User: My target is a response regulator from a two-component signalling system, possibly just one domain of it.

Target sequence: MPEAKKILMVDDDAEDRMLMQDMFTEIGVPDVACYADSGETALHYLEDLPDDKLPSVILLDLNMPRLNGTQVLKILKQNEKLKDITVIIYSTSVNNIEKEQSLKLGAHSYVIKPSSYNGCIEKAKYFNSLCREGEEKN

Starting minibinder: SERRSLAAFLFLRYLAKGLSPGEALERLARYVRKHPRLRSQYEIIREAVRRGEMSPEELYAAV

The two are predicted to dock like this:
Amino acid sequence: MPEAKKILMVDDDAEDRMLMQDMFTEIGVPDVACYADSGETALHYLEDLPDDKLPSVILLDLNMPRLNGTQVLKILKQNEKLKDITVIIYSTSVNNIEKEQSLKLGAHSYVIKPSSYNGCIEKAKYFNSLCREGEEKN
Amino acid sequence: SERRSLAAFLFLRYLAKGLSPGEALERLARYVRKHPRLRSQYEIIREAVRRGEMSPEELYAAV
């Protein structure tokens, strides 16, 4: 039986999902994440999970059709089961208004999708470190 | 650490998946439209491919 995935990436762009998986593989954690291609799919997946199998980190794209990332973030933070999951916005947008709105809605941080290979590696390491910190006994 | 072009990485991955160079460039172009900060890298890769320069060494050196 596979272990619960620590990271859920929600992004409608298959290339972004595949790139993130490539980066997790490159840094030695090929099994750390699972992927949803829409807000609706992500929410159904999370609602079906037992509480002890929930991811510790959600990477959430803003620009998605139907349920955009801001709407998904709102739903996550209003859900008693899901509101304590760390949500990181992972977006191409440098828009400060979107950043401020996301943080006010309860996002942990706002991360701009890198434009370099090394930047992608660094972000994968960062995301992996966050899901490990969430698992540590304090 | 090594500075590798993201556009070159993606193009080479598309080739490794069995896409033709033209298909790989088209797929890369679609990605770049959503990621405009990659446009200069894409243009460099497209020109290198036009010249027949498609090895990892050639593509990473071009950027």

Where do they meet?

Model: The target's site includes an acidic stretch (D12, D13, E15, D16, D22), a nonpolar patch (M18, L19, M23, Y117, C120) and a loop from K113 to S116. The binder faces it with three helices and its N-terminal loop. All structures and outcomes here are computed predictions, not measurements, and real binding may differ.

User: The first mutant is L10→Y, Y14→F and R37→Y. Y14 hydrogen-bonds to target E15, while L10 and R37 only graze the target. How does it fare against the starting design?

Model: It is predicted to fare far worse. Y10 reaches target L19's backbone, F14 shifts to target M18, and Y37 meets target S115. Binder R13 loses its salt bridge to target E15, perhaps because the bulky Y10 displaces the first helix.

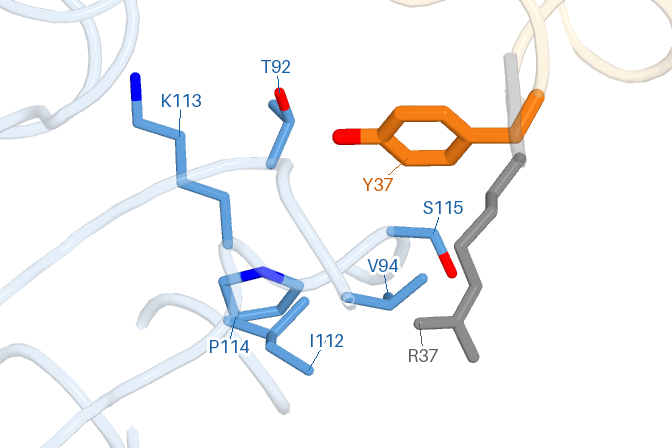
R37→Y near target T92, K113 and S115, with the old side chain gray, the new one orange and target residues blue. In every panel, a dashed line is a polar contact in that particular model; the description keeps to bonds found in a majority of the models.

User: Classify R4→Y with L10→A as affinity-enhancing, affinity-reducing or neutral. R4 lies against target Y117, their backbones hydrogen-bonded, and L10 brushes target L19.

Model: Affinity-reducing, by prediction. Y4 keeps both interactions, while A10 loses touch with the target. That small change doesn't clearly explain the drop.

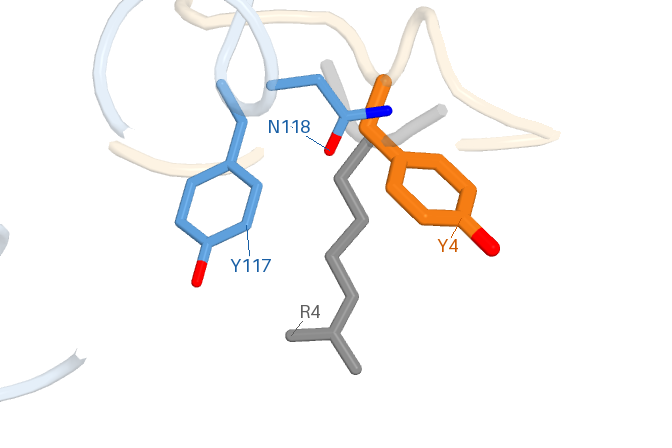
R4→Y beside target Y117 and N118.

User: I'm deciding whether to order K34→N with R37→Y. K34 forms a salt bridge with target D13, and R37 skims target I112 and S115. Does it bind better or worse?

Model: Better; predicted binding improves, making this the running best. N34 gives up the bridge, but Y37 rests against target T92, K113 and S115, and binder L6 gains a backbone hydrogen bond with target S115. The ring's broad contact probably outweighs the lost charge pair.

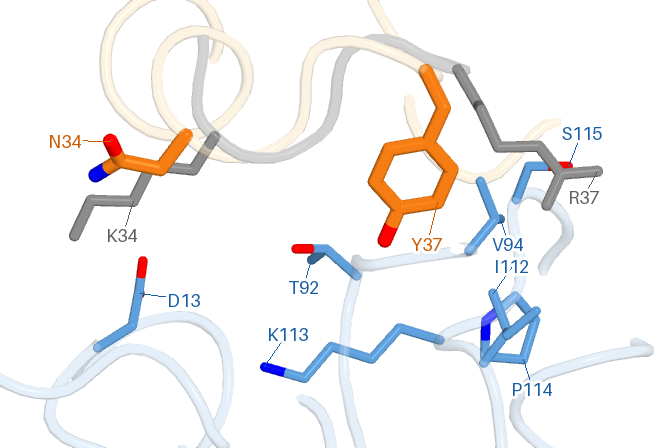
R37→Y and K34→N near target D13, T92, K113 and S115.

User: Quick q: do R3→D, R4→M and N34→R improve binding? R3 has no lasting contact, R4 holds target Y117, and N34 grazes target D13 and T92.

Model: Yes, predicted binding goes up, and all three carry forward. D3 hydrogen-bonds to target S116 and N118, M4 keeps the backbone bond, and R34 bridges target D12 and D13. Binder Y37 also bonds to target P114's backbone. The added polar links likely share the credit.

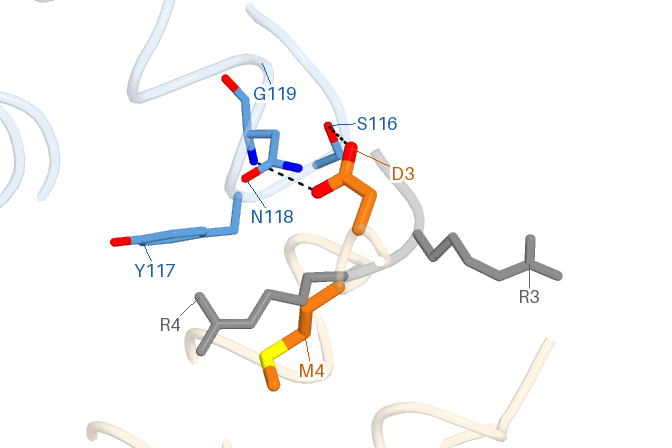
R3→D and R4→M near target S116, Y117 and N118.

User: How does E2→K, R34→H and Q41→E fare? E2 brushes target N118, R34 pairs with target D12 and D13, and Q41 bonds to target S115's backbone.

Model: It fares worse in the prediction. K2 finds no partner, and the salt bridges and position 41's hydrogen bond disappear. Histidine, shorter and mostly uncharged, is probably a poor substitute for arginine beside aspartates.

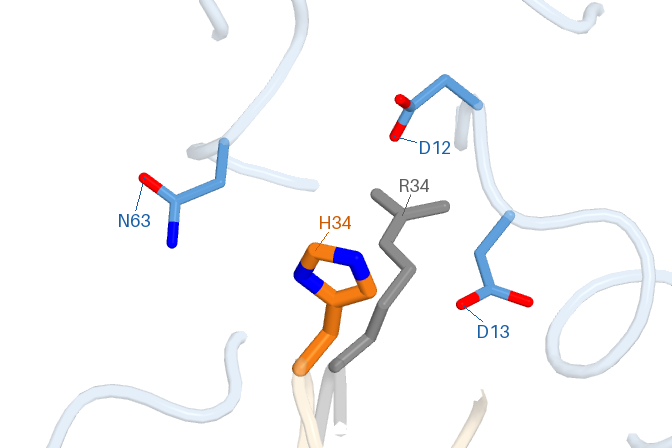
R34→H near target D12, D13 and N63.

User: Classify L6→A, R13→K, H35→F and L38→A. L6 nestles among target L19, S115, S116 and C120. R13 bridges target D22, H35 hydrogen-bonds to target D16, and L38 touches target S115.

Model: Strongly affinity-reducing, as modelled. The binder cannot be placed reliably, so its contacts are unknown. Trimming both leucines may remove important packing.

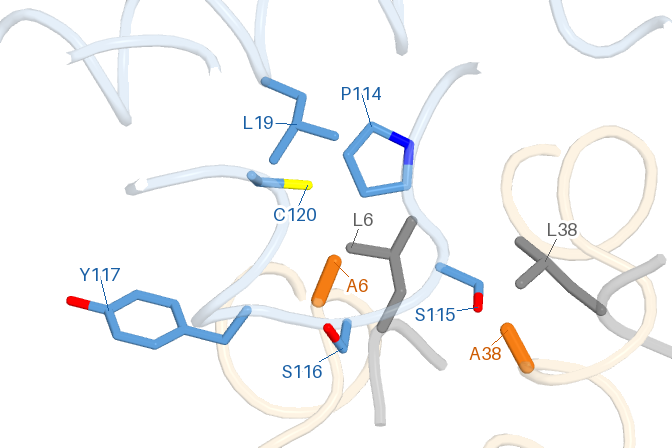
L6→A and L38→A near target L19, S115 and C120.

User: I might order L6→F, Y14→Q and L38→I. Both leucines touch target S115, L6 also meets target L19, and Y14 bonds to target E15. Better or worse?

Model: Far worse; expected binding drops sharply. F6 trades target L19 for Y117 and loses its backbone bond, Q14 and I38 leave their partners, and binder D3 loses its hydrogen bonds. The larger ring may push the N-terminal loop out of position.

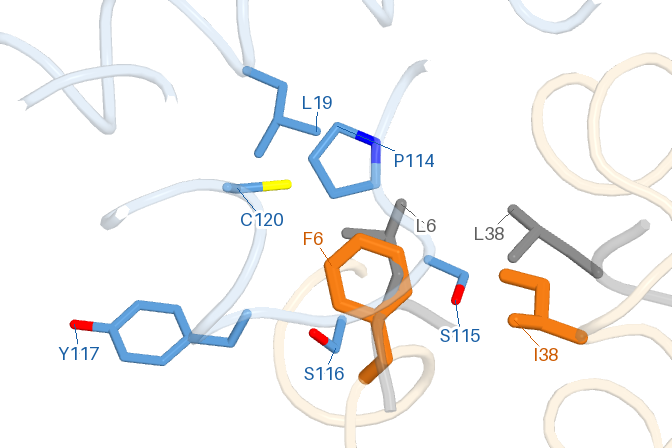
L6→F and L38→I near target L19, S115 and Y117.

User: Quick q: do E2→Q, D3→K, F9→L and L38→V help? E2 skims target N118, D3 bonds to target S116 and N118, F9 covers target L19, M23 and Y117, and L38 meets target S115.

Model: No, predicted binding is much weaker. Q2, K3 and V38 make no stable contact, and L9 retains only target Y117. Lysine cannot accept hydrogen bonds as aspartate does, and the smaller nonpolar residues probably fall short.

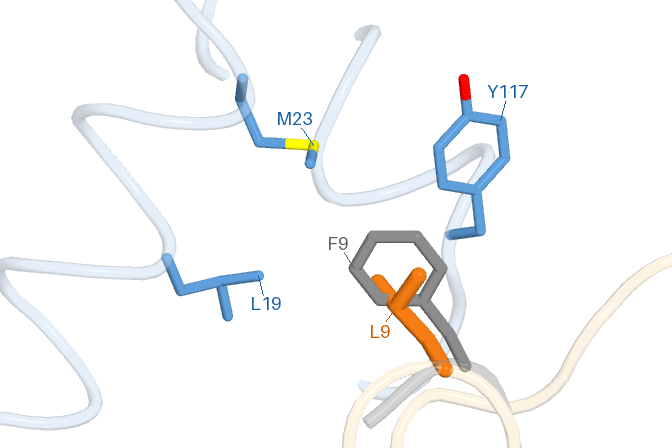
F9→L beside target L19, M23 and Y117.

User: How does E2→R, S5→D, L6→F and Y14→H fare? E2 and S5 touch the target lightly, L6 sits against target L19 and C120, and Y14 bonds to target E15.

Model: It is expected to fare far worse. R2 and D5 lack partners, H14 hardly reaches target E15, and F6 again leaves target L19. Binder positions 4, 6 and 41 lose hydrogen bonds to the target's backbone, again suggesting that phenylalanine fits poorly at 6.

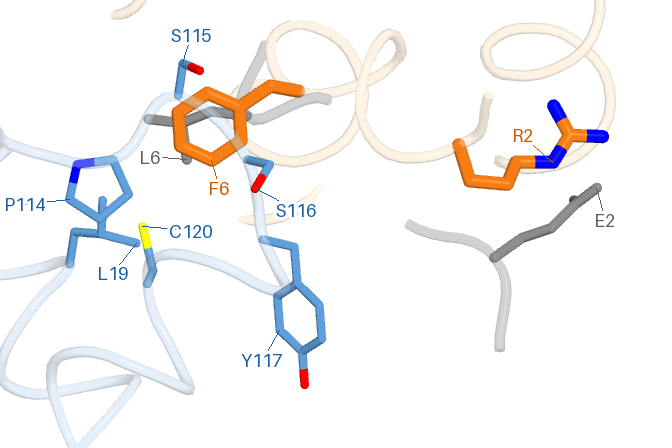
L6→F and E2→R, with target L19, S115 and C120.

User: Classify R33→A with I44→V. Neither original residue has a steady hold on the target.

Model: Neutral in the prediction, so the running best stays. Neither replacement engages the target, which probably explains the tolerance.

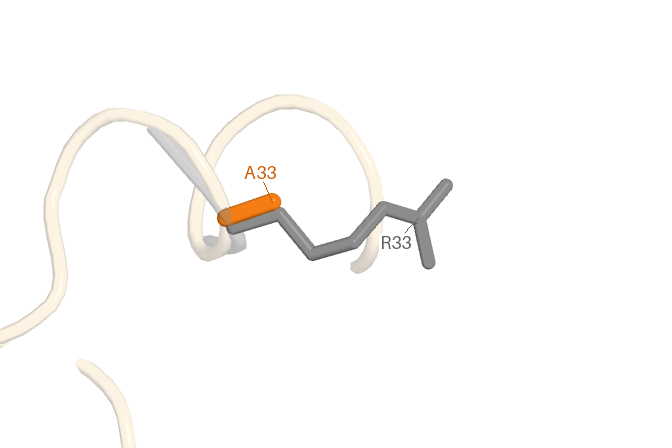
R33→A, with no target residue close enough to draw.

User: Before I order F9→M, R27→F and L38→M, is it better or worse? F9 covers target L19, M23 and Y117, R27 bridges target E15, and L38 meets target S115.

Model: Worse; computed binding drops. M9 misses target L19, F27 cannot form the salt bridge, and M38 makes only glancing contact. Any of these losses could contribute.

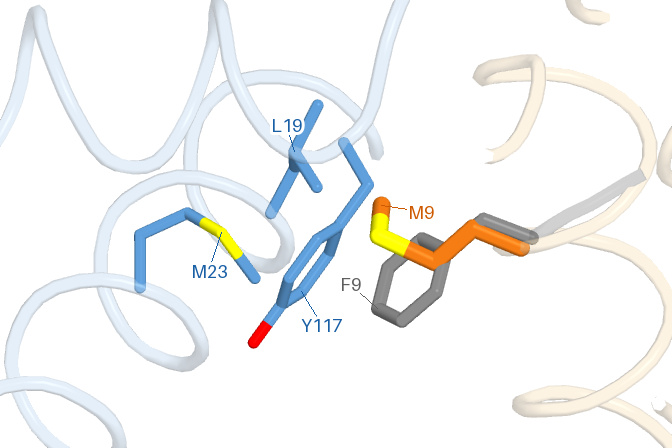
F9→M beside target L19, M23 and Y117.

User: Quick q: does S5→A with R34→K bind better? S5 brushes target S115 to Y117, and R34 bridges target D12 and D13.

Model: No, predicted binding stays about the same, and neither is kept. A5 still touches lightly, and K34 bridges only target D13. A positive charge here may matter more than reaching both aspartates.

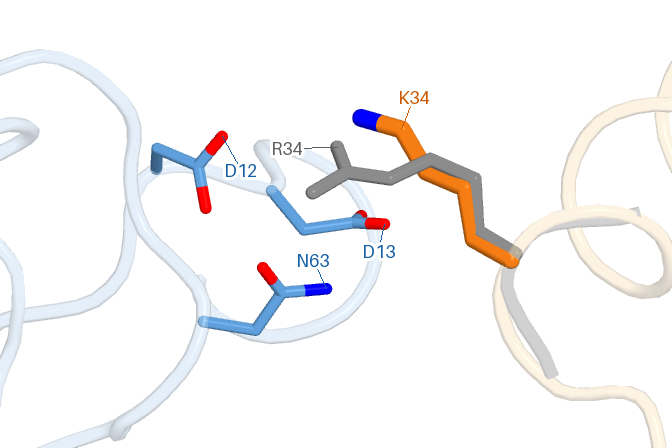
R34→K near target D12, D13 and N63.

User: How does Y14→F, L15→R, K17→M and I45→V fare? Y14 bonds to target E15, K17 grazes target M18, and L15 and I45 have no regular target partner.

Model: It is predicted to fare better and becomes the running best. F14 lies against target E15 without the hydrogen bond, suggesting the hydroxyl is dispensable. M17 still only grazes target M18, and R15 and V45 make no lasting contact, so the contacts don't explain the gain.

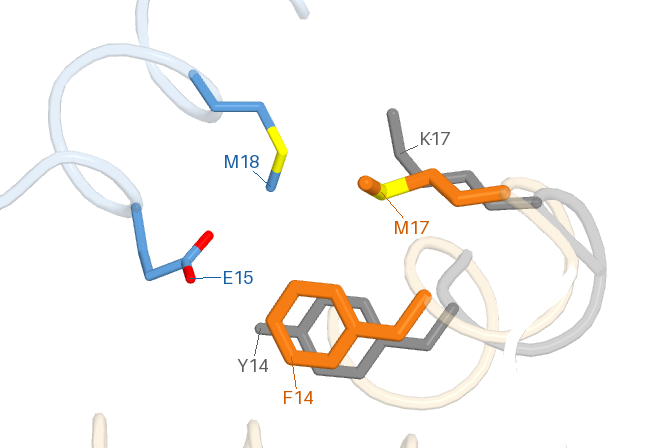
Y14→F and K17→M near target E15 and M18.

User: Classify D3→E, L6→K, R27→I and R34→A. D3 bonds to target S116, Y117 and N118, L6 meets target L19, S115 and C120, and the arginines bridge target E15, D12 and D13.

Model: Affinity-reducing, as computed. E3 keeps its bond to target S116 but loses those to the backbone. K6 preserves the packing and adds a bond to target P114. I27 and A34 forfeit their salt bridges, a plausible cost on this acidic surface.

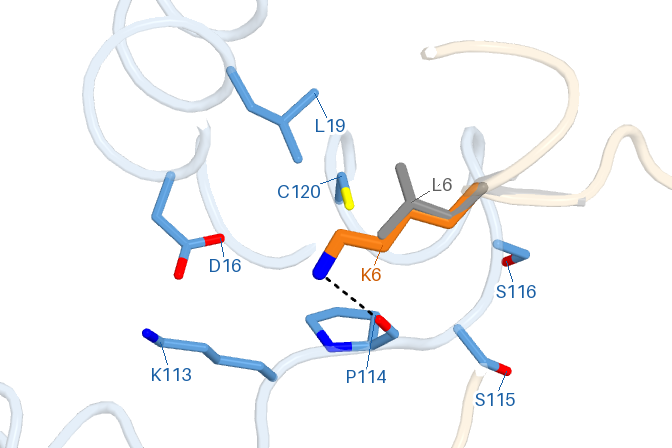
L6→K near target L19, P114, S115 and C120.

User: I'm considering ordering F14→M with R27→L. F14 rests on target E15, and R27 pairs with its charge. Better or worse?

Model: Worse; modelled binding falls. Both replacements scarcely reach target E15, and binder R13 slips off target M18. That glutamate seems to prefer a ring alongside it, a positive partner, or both.

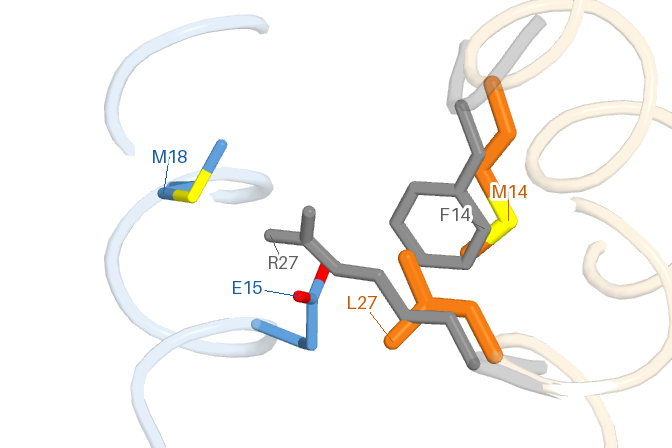
F14→M and R27→L near target E15 and M18.

User: Quick q: does M4→R with L6→D help? M4 bonds to target Y117's backbone, and L6 sits among target L19, S115 and C120.

Model: No, it is predicted to bind far worse, and no reliable arrangement emerges. Arginine made position 4's backbone bond in earlier designs, so the likelier cause is D6 bringing a short, charged side chain to a nonpolar patch.

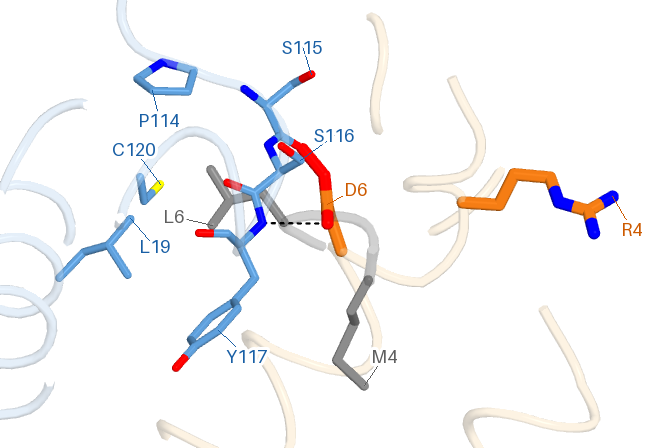
L6→D and M4→R near target L19, Y117 and C120.

User: How does Y31→F with L38→F fare? Y31 lies along target D13, E15 and D16, hydrogen-bonding to the last, and L38 touches target S115.

Model: Far worse, by prediction. F31 retains only target E15, while F38 spreads onto target P114, and binder Y37 loses its bond there. The missing hydroxyl, crowding at position 38, or both could be responsible.

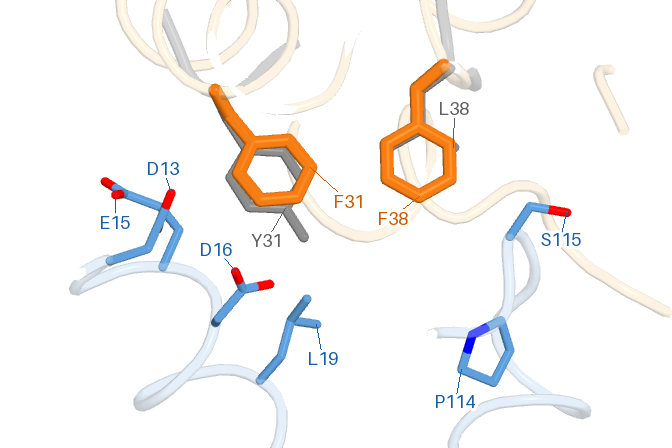
Y31→F and L38→F near target E15, D16, P114 and S115.

User: Classify L6→V, R13→D and L38→Y. L6 reaches target L19 and C120, R13 touches target M18 and bridges target D22, and L38 meets target S115.

Model: It is expected to be affinity-reducing. V6 keeps its backbone bond but loses both nonpolar partners, and Y38 moves to target T92 and P114. The binder's new aspartate sits near target D22, so repulsion probably adds to the lost packing.

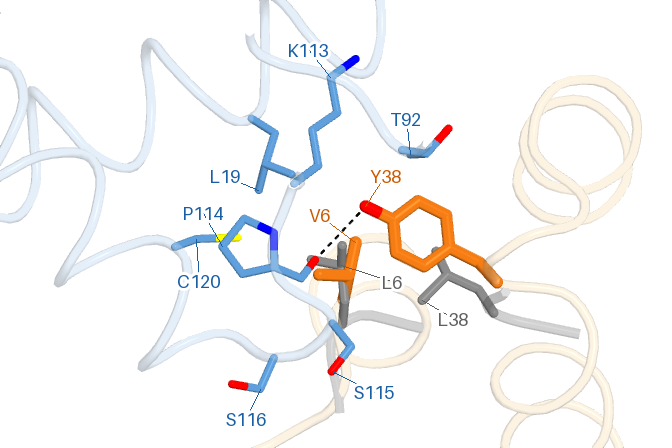
L6→V and L38→Y near target L19, T92, P114 and S115.

User: If I order L10→V, F14→G, L38→V and Q41→E, is binding better or worse? L10 skims target M18, F14 rests on target E15, and L38 and Q41 hold target S115.

Model: Far worse; predicted binding falls steeply. G14 and E41 lose contact, both valines touch only lightly, and binder L6 loses its backbone bond. Besides removing the ring, glycine may destabilize the first helix.

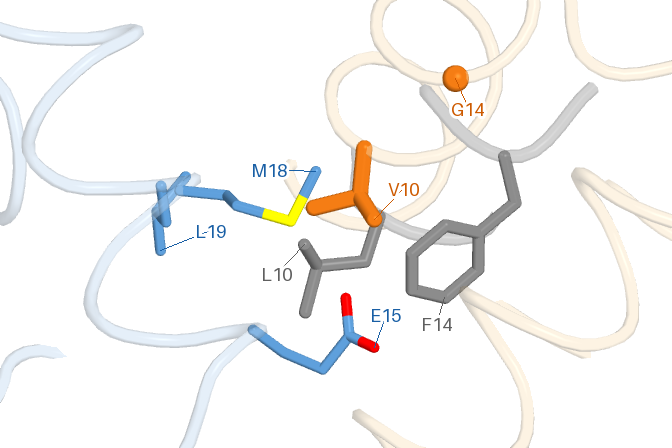
F14→G and L10→V near target E15, M18 and L19.

User: Which design is best overall?

Model: The one carrying R3→D, R4→M, Y14→F, L15→R, K17→M, K34→R, R37→Y and I45→V relative to the start. It is predicted to bind far better than the starting design, with a confidently modelled interface.

Its sequence: SEDMSLAAFLFLRFRAMGLSPGEALERLARYVRRHPYLRSQYEIVREAVRRGEMSPEELYAAV

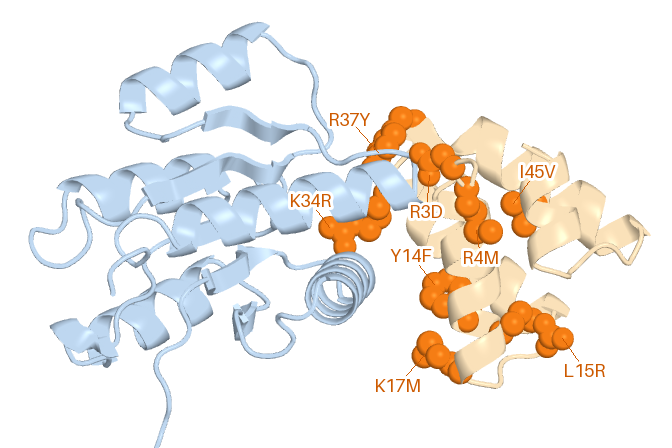
The final complex, with the target pale blue, the binder pale orange and side chains that differ from the start as orange spheres.

User: What does this target want from a binder?

Model: Mutations came in groups, so individual roles are inferred. At the target's nonpolar patch, the predictions favor binder L6 and F9, both sized to reach target L19. Along target P114 to N118, they favor hydrogen bonds from binder D3, Y37 and Q41 and the backbone at positions 4 and 6, with leucine at 38.

For the acidic stretch, they favor positive charges at binder positions 13, 27 and 34, an aromatic ring at 14, and Y31 and H35 as hydrogen-bond partners for target D16.

They disfavor mutants with a short or aromatic residue at binder position 6, a replacement for L38, no ring at 9 or 14, an acid at 13 or 41, or several salt bridges removed together.